Target: a RimJ/RimL family protein N-acetyltransferase from Micromonosporaceae.

Target sequence: MTLELPLATERLDLRAFTTADLDDVHAYRSLPEVVAYLYWGAQTREQVEAKLAEDATLTDLRGDKGAKLAVVERESGTVIGEVSVFGFSPELRSAEIGYVFHPAHGGKGYASEAVRALLRAAFEDHGLHRVFARCDFDNAASWRLMERIGMRREAKFLRNEIMPYSKDRPDPWTTELVYALLDEEWTGS

Starting minibinder sequence: MEDFDNAVNQIFVLLRKGVKDKEDEDFLKDVLSRMEKAGDYSGITEEEQKKLKEVFHKYDYKFDRA

Co-folded model of the target and the binder:
């Protein structure tokens, strides 16, 4: 069963990207603070345009590249961020998630609301057993978000990564966290 | 094409997280060795740069994170 889009919440729609999203998506993917803890750098408008054409096709959670959904604030129609689900294992009923949000829209509970909608689809509509996520230990906003939505810290991999932001430091090693949630732990909230 | 330092880092990320196809893994290891030795893109051919871009696109989702 494919994703039935949009995934609607009180204030948000999670939907497939379209090429009309270019300005909104560039607005957050071009910001150094947005990509600070990610494996990719701030994107130029041309890079966003090229990636967006491909992102718009990523609507199948079970597909080889998974799904990537625009998070739309319904009242304004603005794309304020994105969520992804990838690495689906049919044998284990397991997948990884990621997310990116424009900081100008922070402090309103939108990130939590969006991620909960993705988790609802994963657990309730697609029967996943386990969902997990990875983040940088220094990205406190991200792991606090995961704790607020009820995910459990399962791992702290001490000094296991060298990230783009850290590679030129005298001590470049960073620490990765793994958070997870099981279907038996999902409460639907 | 990605900035050279970012491209080298992305190859390392893919090799650590694992890639599905053995041929892609072998290609990444081979070009990484020559790119690191040269210190810029002159260590690999234009054809290899195009293939590297294709491999990055194929595994783009591996760069997603929370």
């Amino acid at each position: 069963m494919t994703l039935e889009l949009p995934l609607a919440t009180e204030r948000l729609d999670l939907r497939a990207f379209t090429t009309a999203d270019l300005d909104d998506v560039h607005a957050y993917r071009s910001l150094p603070e947005v990509v600070a803890y990610l494996y990719w750098g701030a994107q130029t408008r041309e890079q966003v345009e090229a990636k967006l054409a491909e992102d718009a096709t990523l609507t199948d959670l079970r597909g080889d590249k998974g799904a990537k959904l625009a998070v739309v604030e319904r009242e304004s129609g603005t794309v304020i961020g994105e969520v992804s689900v990838f690495g689906f294992s049919p044998e284990l009923r397991s997948a990884e998630i990621g997310y990116v949000f424009h900081p100008a829209h922070g402090g309103k509970g939108y990130a939590s609301e969006a991620v909960r909608a993705l988790l609802r689809a994963a657990f309730e509509d697609h029967g996943l057993h386990r969902v997990f996520a990875r983040c940088d230990f220094d990205n406190a906003a991200s792991w606090r978000l995961m704790e607020r939505i009820g995910m459990r810290r399962e791992a702290k991999f001490l000094r296991n990564e060298i990230m783009p932001y850290s590679k030129d430091r005298p001590d470049p090693w960073t620490t990765e966290l793994v958070y997870a949630l099981l279907d038996e732990e999902w409460t639907g909230s | 094409m990605e900035d050279f330092d970012n491209a080298v880092n992305q190859i390392f990320v893919l090799l650590r997280k694992g890639v599905k196809d053995k041929e892609d893994e072998d290609f990444l290891k081979d070009v990484l060795s020559r790119m690191e030795k040269a210190g810029d893109y002159s260590g690999i051919t234009e054809e290899e740069q195009k293939k590297l871009k294709e491999v990055f696109h194929k595994y783009d989702y591996k760069f997603d994170r929370a």

All structures and outcomes described here are computational predictions, and none was measured.

## Candidate 1: Q10A

Q10A, in helix 1 of the binder, ranked about level with the starting design. The glutamine had only brushed target Y39 and W40, and alanine made no lasting contact. Elsewhere, binder R65 lost a salt bridge to target D136. The glutamine apparently contributed little in this pose, and the starting design remained the incumbent.

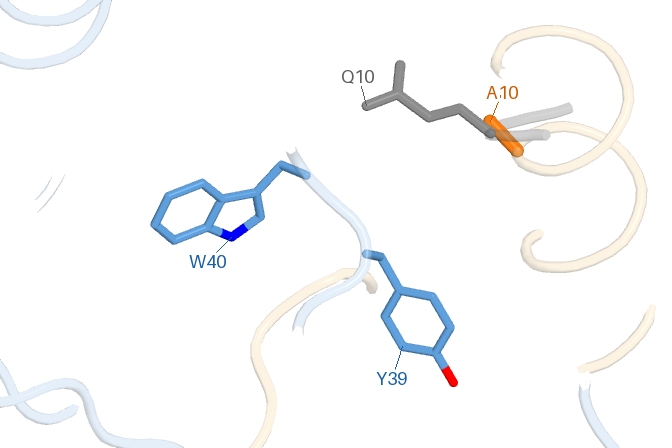
Q10A beside target Y39 and W40, with the old side chain in gray, the new one in orange and target residues in blue. Dashes in these pictures mark polar contacts in a single prediction; only those that persist from model to model count as bonds in the text.

## Candidate 2: A66E

Changing the binder's last residue with A66E came out behind in the prediction. Alanine had rested against target Y99 and M146, while its backbone hydrogen-bonded to target S142 and the backbone of R134. With glutamate, the binder could not be placed reliably. A longer, charged side chain probably suited this partly nonpolar spot poorly.

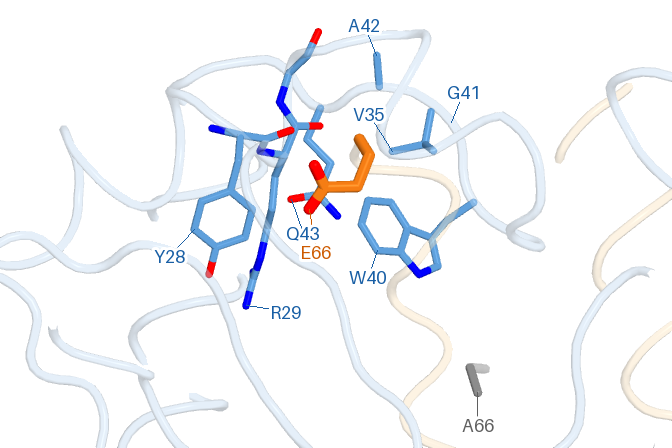
The A66E variant laid onto the earlier pose, with target residues including Y28, R29, W40 and Q43.

## Candidate 3: N6T

With N6T in helix 1, the design ranked far higher. Asparagine had made no consistent contact, and threonine touched target Y39 and P164 only lightly. More changed along the helix: binder N9 settled against target P164, binder R16 hydrogen-bonded to target Y39, and binder K17 formed a salt bridge with target E96. Threonine's own contacts seemed too slight to explain the gain, so it may have helped seat the whole helix. This candidate became the incumbent.

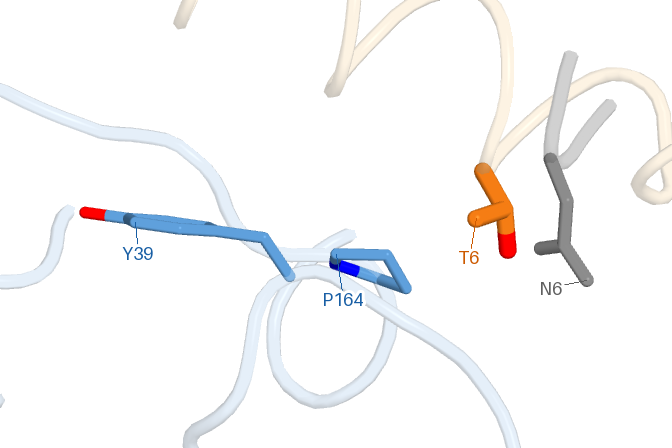
N6T with target Y39 and P164.

## Candidate 4: F4P

F4P, near the start of helix 1, ranked lower than the incumbent. Neither side chain kept any contact with the target, so the contacts did not explain the result. Proline lacks a backbone NH and restricts the chain's geometry, and it may have altered the beginning of the helix. The binder kept F4.

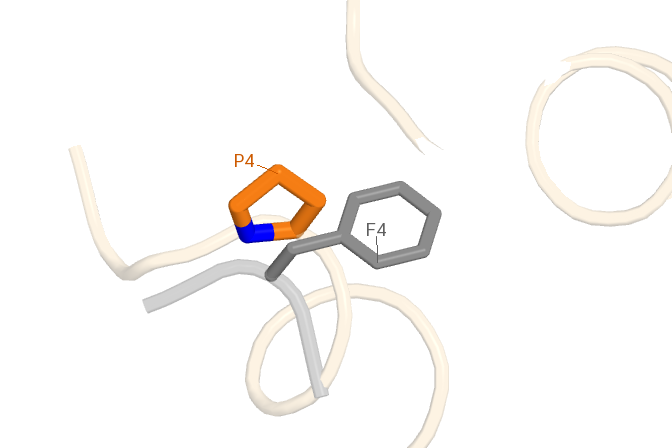
F4P, with no target residue near enough to be drawn.

## Candidate 5: Q10S

The helix 1 mutation Q10S came out far behind. In the incumbent, which now carried T6, binder Q10 hydrogen-bonded to the backbone of target Y39. Serine, polar but much shorter, made no stable contact. Binder K17 and R65 gained contacts with target Y39 and M163 respectively, but binder N9 left target P164, K17 left target R134, and binder D60 lost a salt bridge to target K65. Glutamine's reach apparently mattered once it had a hydrogen bond to make, which would explain why alanine had been tolerated in the starting design.

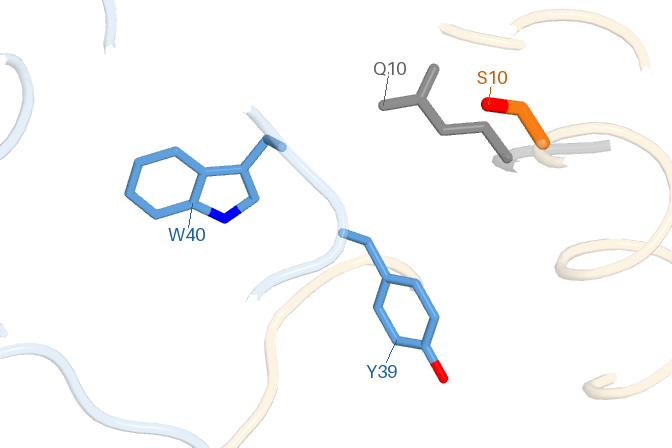
Q10S next to target Y39 and W40.

## Candidate 6: E2L

Placing leucine in the binder's N-terminal loop with E2L ranked much lower. Glutamate had merely grazed target W40 and G41, yet the variant had no dependable placement on the target. So light a contact did not explain the size of the drop, though a polar side chain may suit this edge of the interface better.

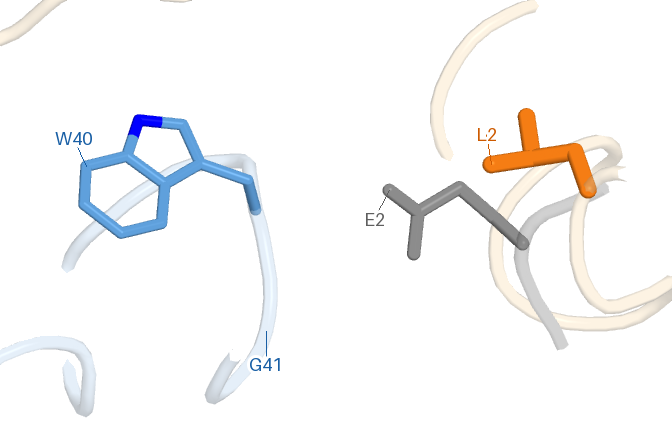
E2L near target W40 and G41.

## Candidate 7: Y61N

Y61N, in helix 3, fell far behind the incumbent in the prediction. Tyrosine had lain against target K65 and F86, and with asparagine the binding mode became uncertain. An aromatic ring offers a broad face to both a phenylalanine and the hydrocarbon stem of a lysine, which a small amide probably could not replace.

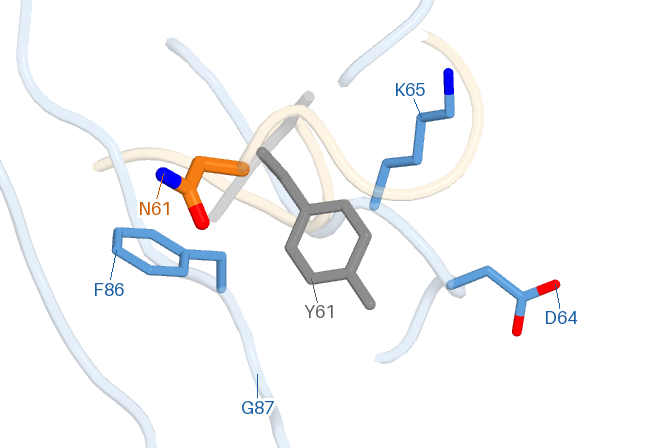
The Y61N variant laid onto the earlier pose, with target D64, K65, F86 and G87.

## Candidate 8: F63Y

Adding a hydroxyl in helix 3 through F63Y left the design ranked far lower. Phenylalanine had sat against target Y39, whereas the tyrosine variant did not settle into a trustworthy pose. The site may have lacked room for the hydroxyl, or a partner to hydrogen-bond with it.

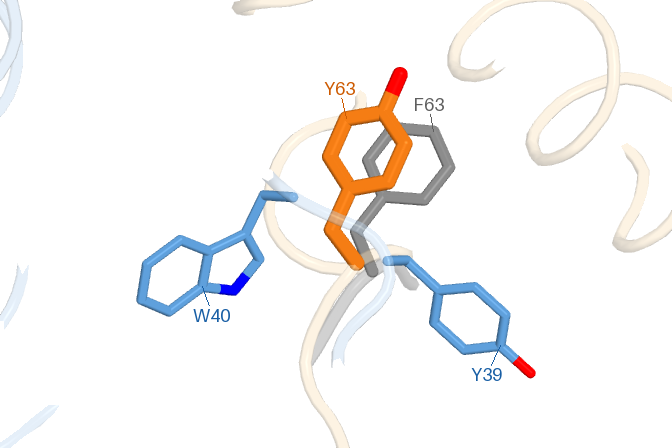
F63Y with target Y39 and W40.

## Candidate 9: F63V

F63V came out well behind the incumbent. Valine kept the position nonpolar but removed the ring that had met target Y39, and again the binder could not be placed with confidence. Together with the tyrosine result, this suggested that the site depended on phenylalanine's particular size and shape.

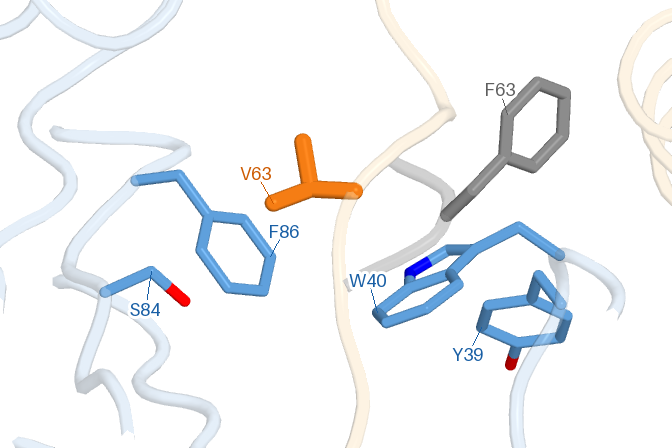
F63V among target Y39, W40, S84 and F86.

## Candidate 10: Y61M

Methionine in helix 3, Y61M, ranked far below the incumbent. It did not take over tyrosine's contacts with target K65 and F86, and the binder shifted. Binder D3 met target K51, and binder N9 replaced Q10 as the hydrogen-bond partner of the target Y39 backbone, with Q10 now resting against that residue. Binder V13 lost target Y39, and binder D5 lost target K167. A flexible hydrophobic chain seemed unable to hold the arrangement that tyrosine had supported.

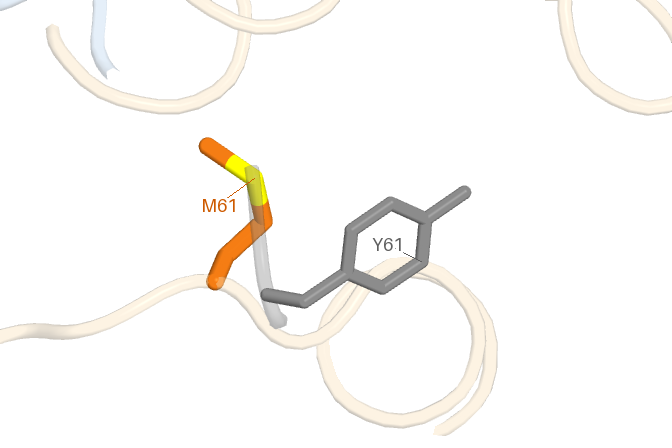
Y61M with the old binder laid onto the new pose and no target residue close enough to draw.

## Candidate 11: R65L

In the binder's C-terminal loop, R65L came out far behind in the prediction. Arginine had formed salt bridges with target E161 and E176 and hydrogen bonds to target Y39 and the backbone of Y37. It also lay against target Y39, R134, C135 and D136, while its backbone paired with that of target Y99. The leucine variant had no reliable pose. Leucine supplies neither a positive charge nor side-chain hydrogen bonds, so it probably removed a central anchor.

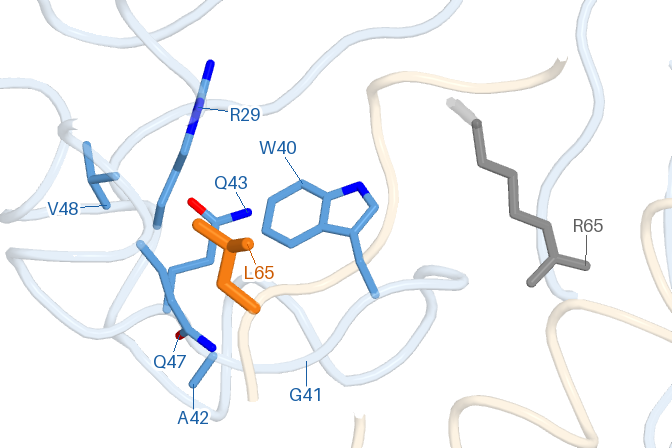
The R65L variant laid onto the earlier pose, with target residues including R29, W40, Q43 and Q47.

## Candidate 12: A66G

Trimming the last residue with A66G ranked far lower. Glycine could in principle make alanine's backbone hydrogen bonds to target R134 and S142, yet no clear pose emerged. It lacks a methyl group to set against target Y99 and M146 and makes the chain more flexible, either of which may have unsettled the tail.

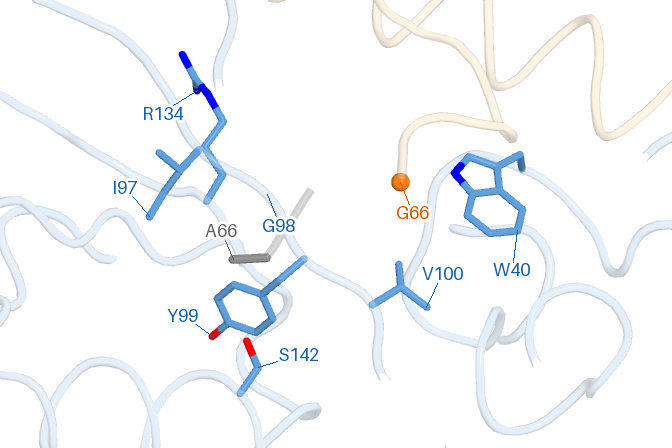
The A66G variant laid onto the earlier pose, with target residues including Y99, R134 and S142.

## Candidate 13: D64N

D64N, in the binder's C-terminal loop, came out ahead. Aspartate had made a salt bridge to target K68, a hydrogen bond to target S84 and contact with target F86. Asparagine simply rested against S84 and F86. Binder K17 also lost target E96 and R134, binder H57 lost its backbone hydrogen bond to target K65, and binder D60 moved near the like charge of target D55. These changes did not explain the gain, although a neutral amide may be easier to bury beside F86 than a carboxylate. The candidate, carrying N6T and D64N, became the incumbent.

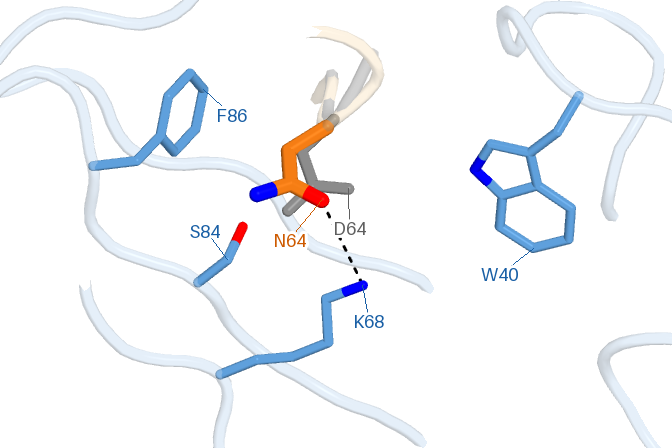
Binder D64N with target W40, K68, S84 and F86.

## Candidate 14: R16V

The prediction put R16V, in helix 1, far behind the new incumbent. Arginine had hydrogen-bonded to target Y39 and formed a salt bridge with target E161, which valine scarcely reached. Binder H57 and D60 regained bonds to target K65, but binder E2, T6 and Q10 lost their contacts with target G41, W40 and Y39 respectively. Without a long, positive side chain here, helix 1 appeared to sit less well.

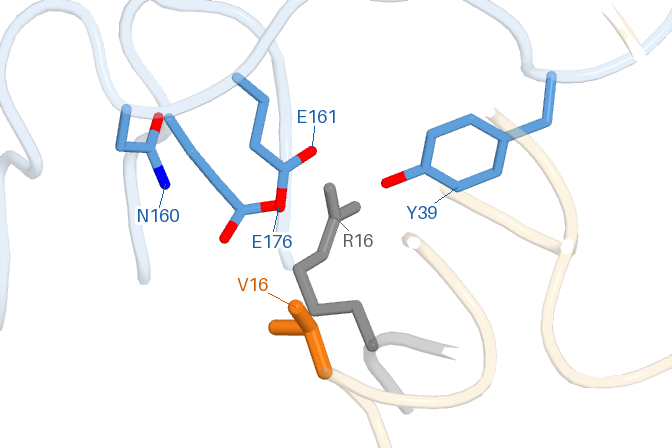
R16V with target Y39, N160, E161 and E176.

## Candidate 15: A66L

A66L, at the binder's C-terminus, ranked much lower. Where alanine had fitted against target Y99 and M146, leucine left the binder's placement unresolved. Since glutamate and glycine had also come out behind, the likely reading was a tight site that suited a methyl group and little more.

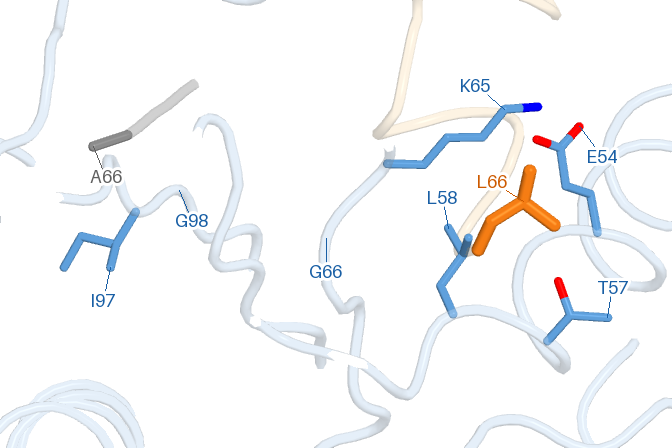
The A66L variant laid onto the earlier pose, with target residues including E54, L58, K65 and I97.

## Candidate 16: R16K

With R16K in helix 1, the design ranked higher. Lysine gave up arginine's hydrogen bond to target Y39 but formed salt bridges with both target E161 and E176, despite lying near positively charged target R134. Binder K17 recovered target E96 and R134, and binder H57 bonded to target K65 again. Binder D60 moved away from target D55, while binder N64 lost target S84. Lysine retained the charge that valine had lacked, and its compact tip may have reached the acidic pair more easily. R16K joined N6T and D64N in the incumbent.

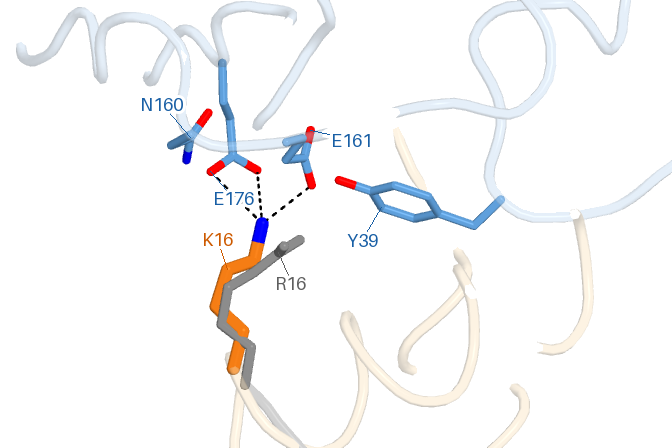
R16K beside target Y39, N160, E161 and E176.

## Candidate 17: Y61F

Removing the hydroxyl in helix 3 with Y61F came out far behind. Phenylalanine lay against target K65 and F86 just as tyrosine had, so the local contacts did not explain the drop. Farther away, binder E2 lost its hydrogen bond to the backbone of target G41, and binder T6 lost target W40. Given the asparagine and methionine results, both the ring and the hydroxyl seemed to matter.

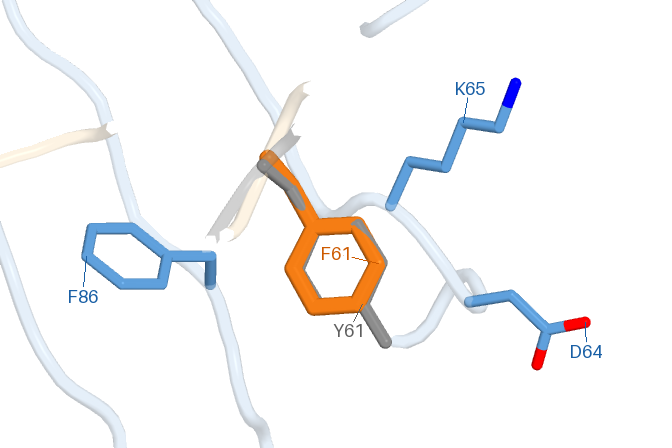
Y61F with target D64, K65 and F86.

## Candidate 18: Q10L

Q10L, in helix 1, ranked lower than the incumbent. Leucine only skimmed target Y39 and could not make glutamine's hydrogen bond to its backbone. Binder K17 gained contact with target Y39, and binder N64 and R65 hydrogen-bonded to target K68 and Y165 respectively, but binder E2 and T6 lost target G41 and W40. As with serine, losing the amide probably loosened helix 1, so Q10 stayed.

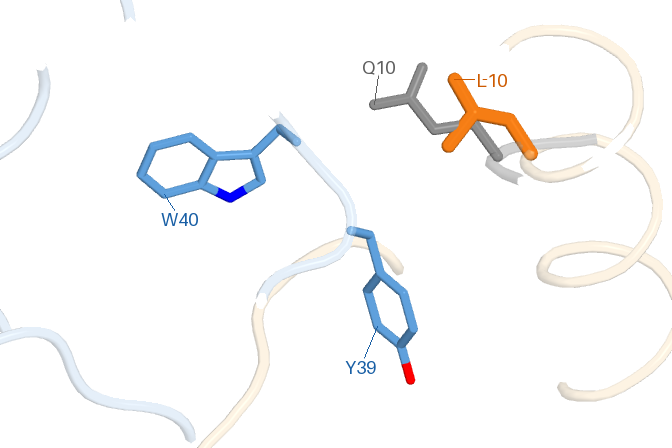
Q10L near target Y39 and W40.

## Final design and the target's preferences

The best design carried N6T, R16K and D64N. It ranked far higher than the starting design, and its interface was predicted with confidence.

Final sequence: MEDFDTAVNQIFVLLKKGVKDKEDEDFLKDVLSRMEKAGDYSGITEEEQKKLKEVFHKYDYKFNRA

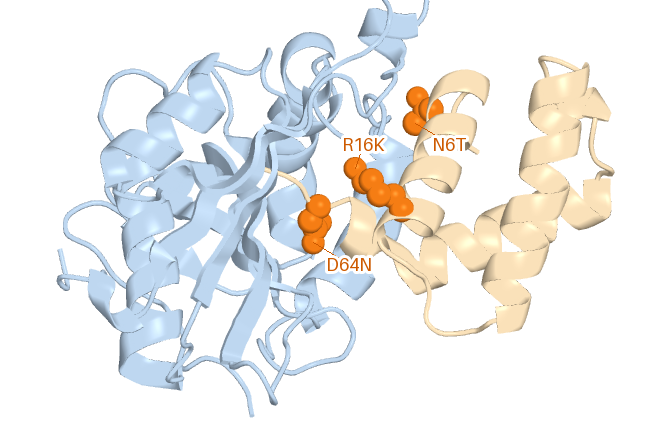
The final complex, with the target in pale blue, the binder in pale orange and the side chains that differ from the start as orange spheres.

At the binder's C-terminus, the predictions favored arginine at 65, pairing with target E161 and E176, and alanine at 66, against target Y99 and M146. Both also made backbone hydrogen bonds to the target. At 64, beside target F86, neutral asparagine was preferred to aspartate, even at the cost of a salt bridge.

In helix 3, the predictions favored tyrosine at 61, against target K65 and F86, and phenylalanine at 63, against target Y39. These aromatic residues were not interchangeable.

In helix 1, they favored threonine at 6 beside target W40, glutamine at 10 to reach the backbone of target Y39, and a positive side chain at 16, with lysine ahead of arginine. Binder D5, N9, V13 and K17 also met the target, as did H57 and D60 in helix 3, but none of these was varied.

The predictions argued against replacing the polar residues at 2, 10, 16 and 65 with aliphatic ones once they were engaged with the target, and against shrinking or enlarging residue 66. They also disfavored proline at 4, although that position lay outside the interface.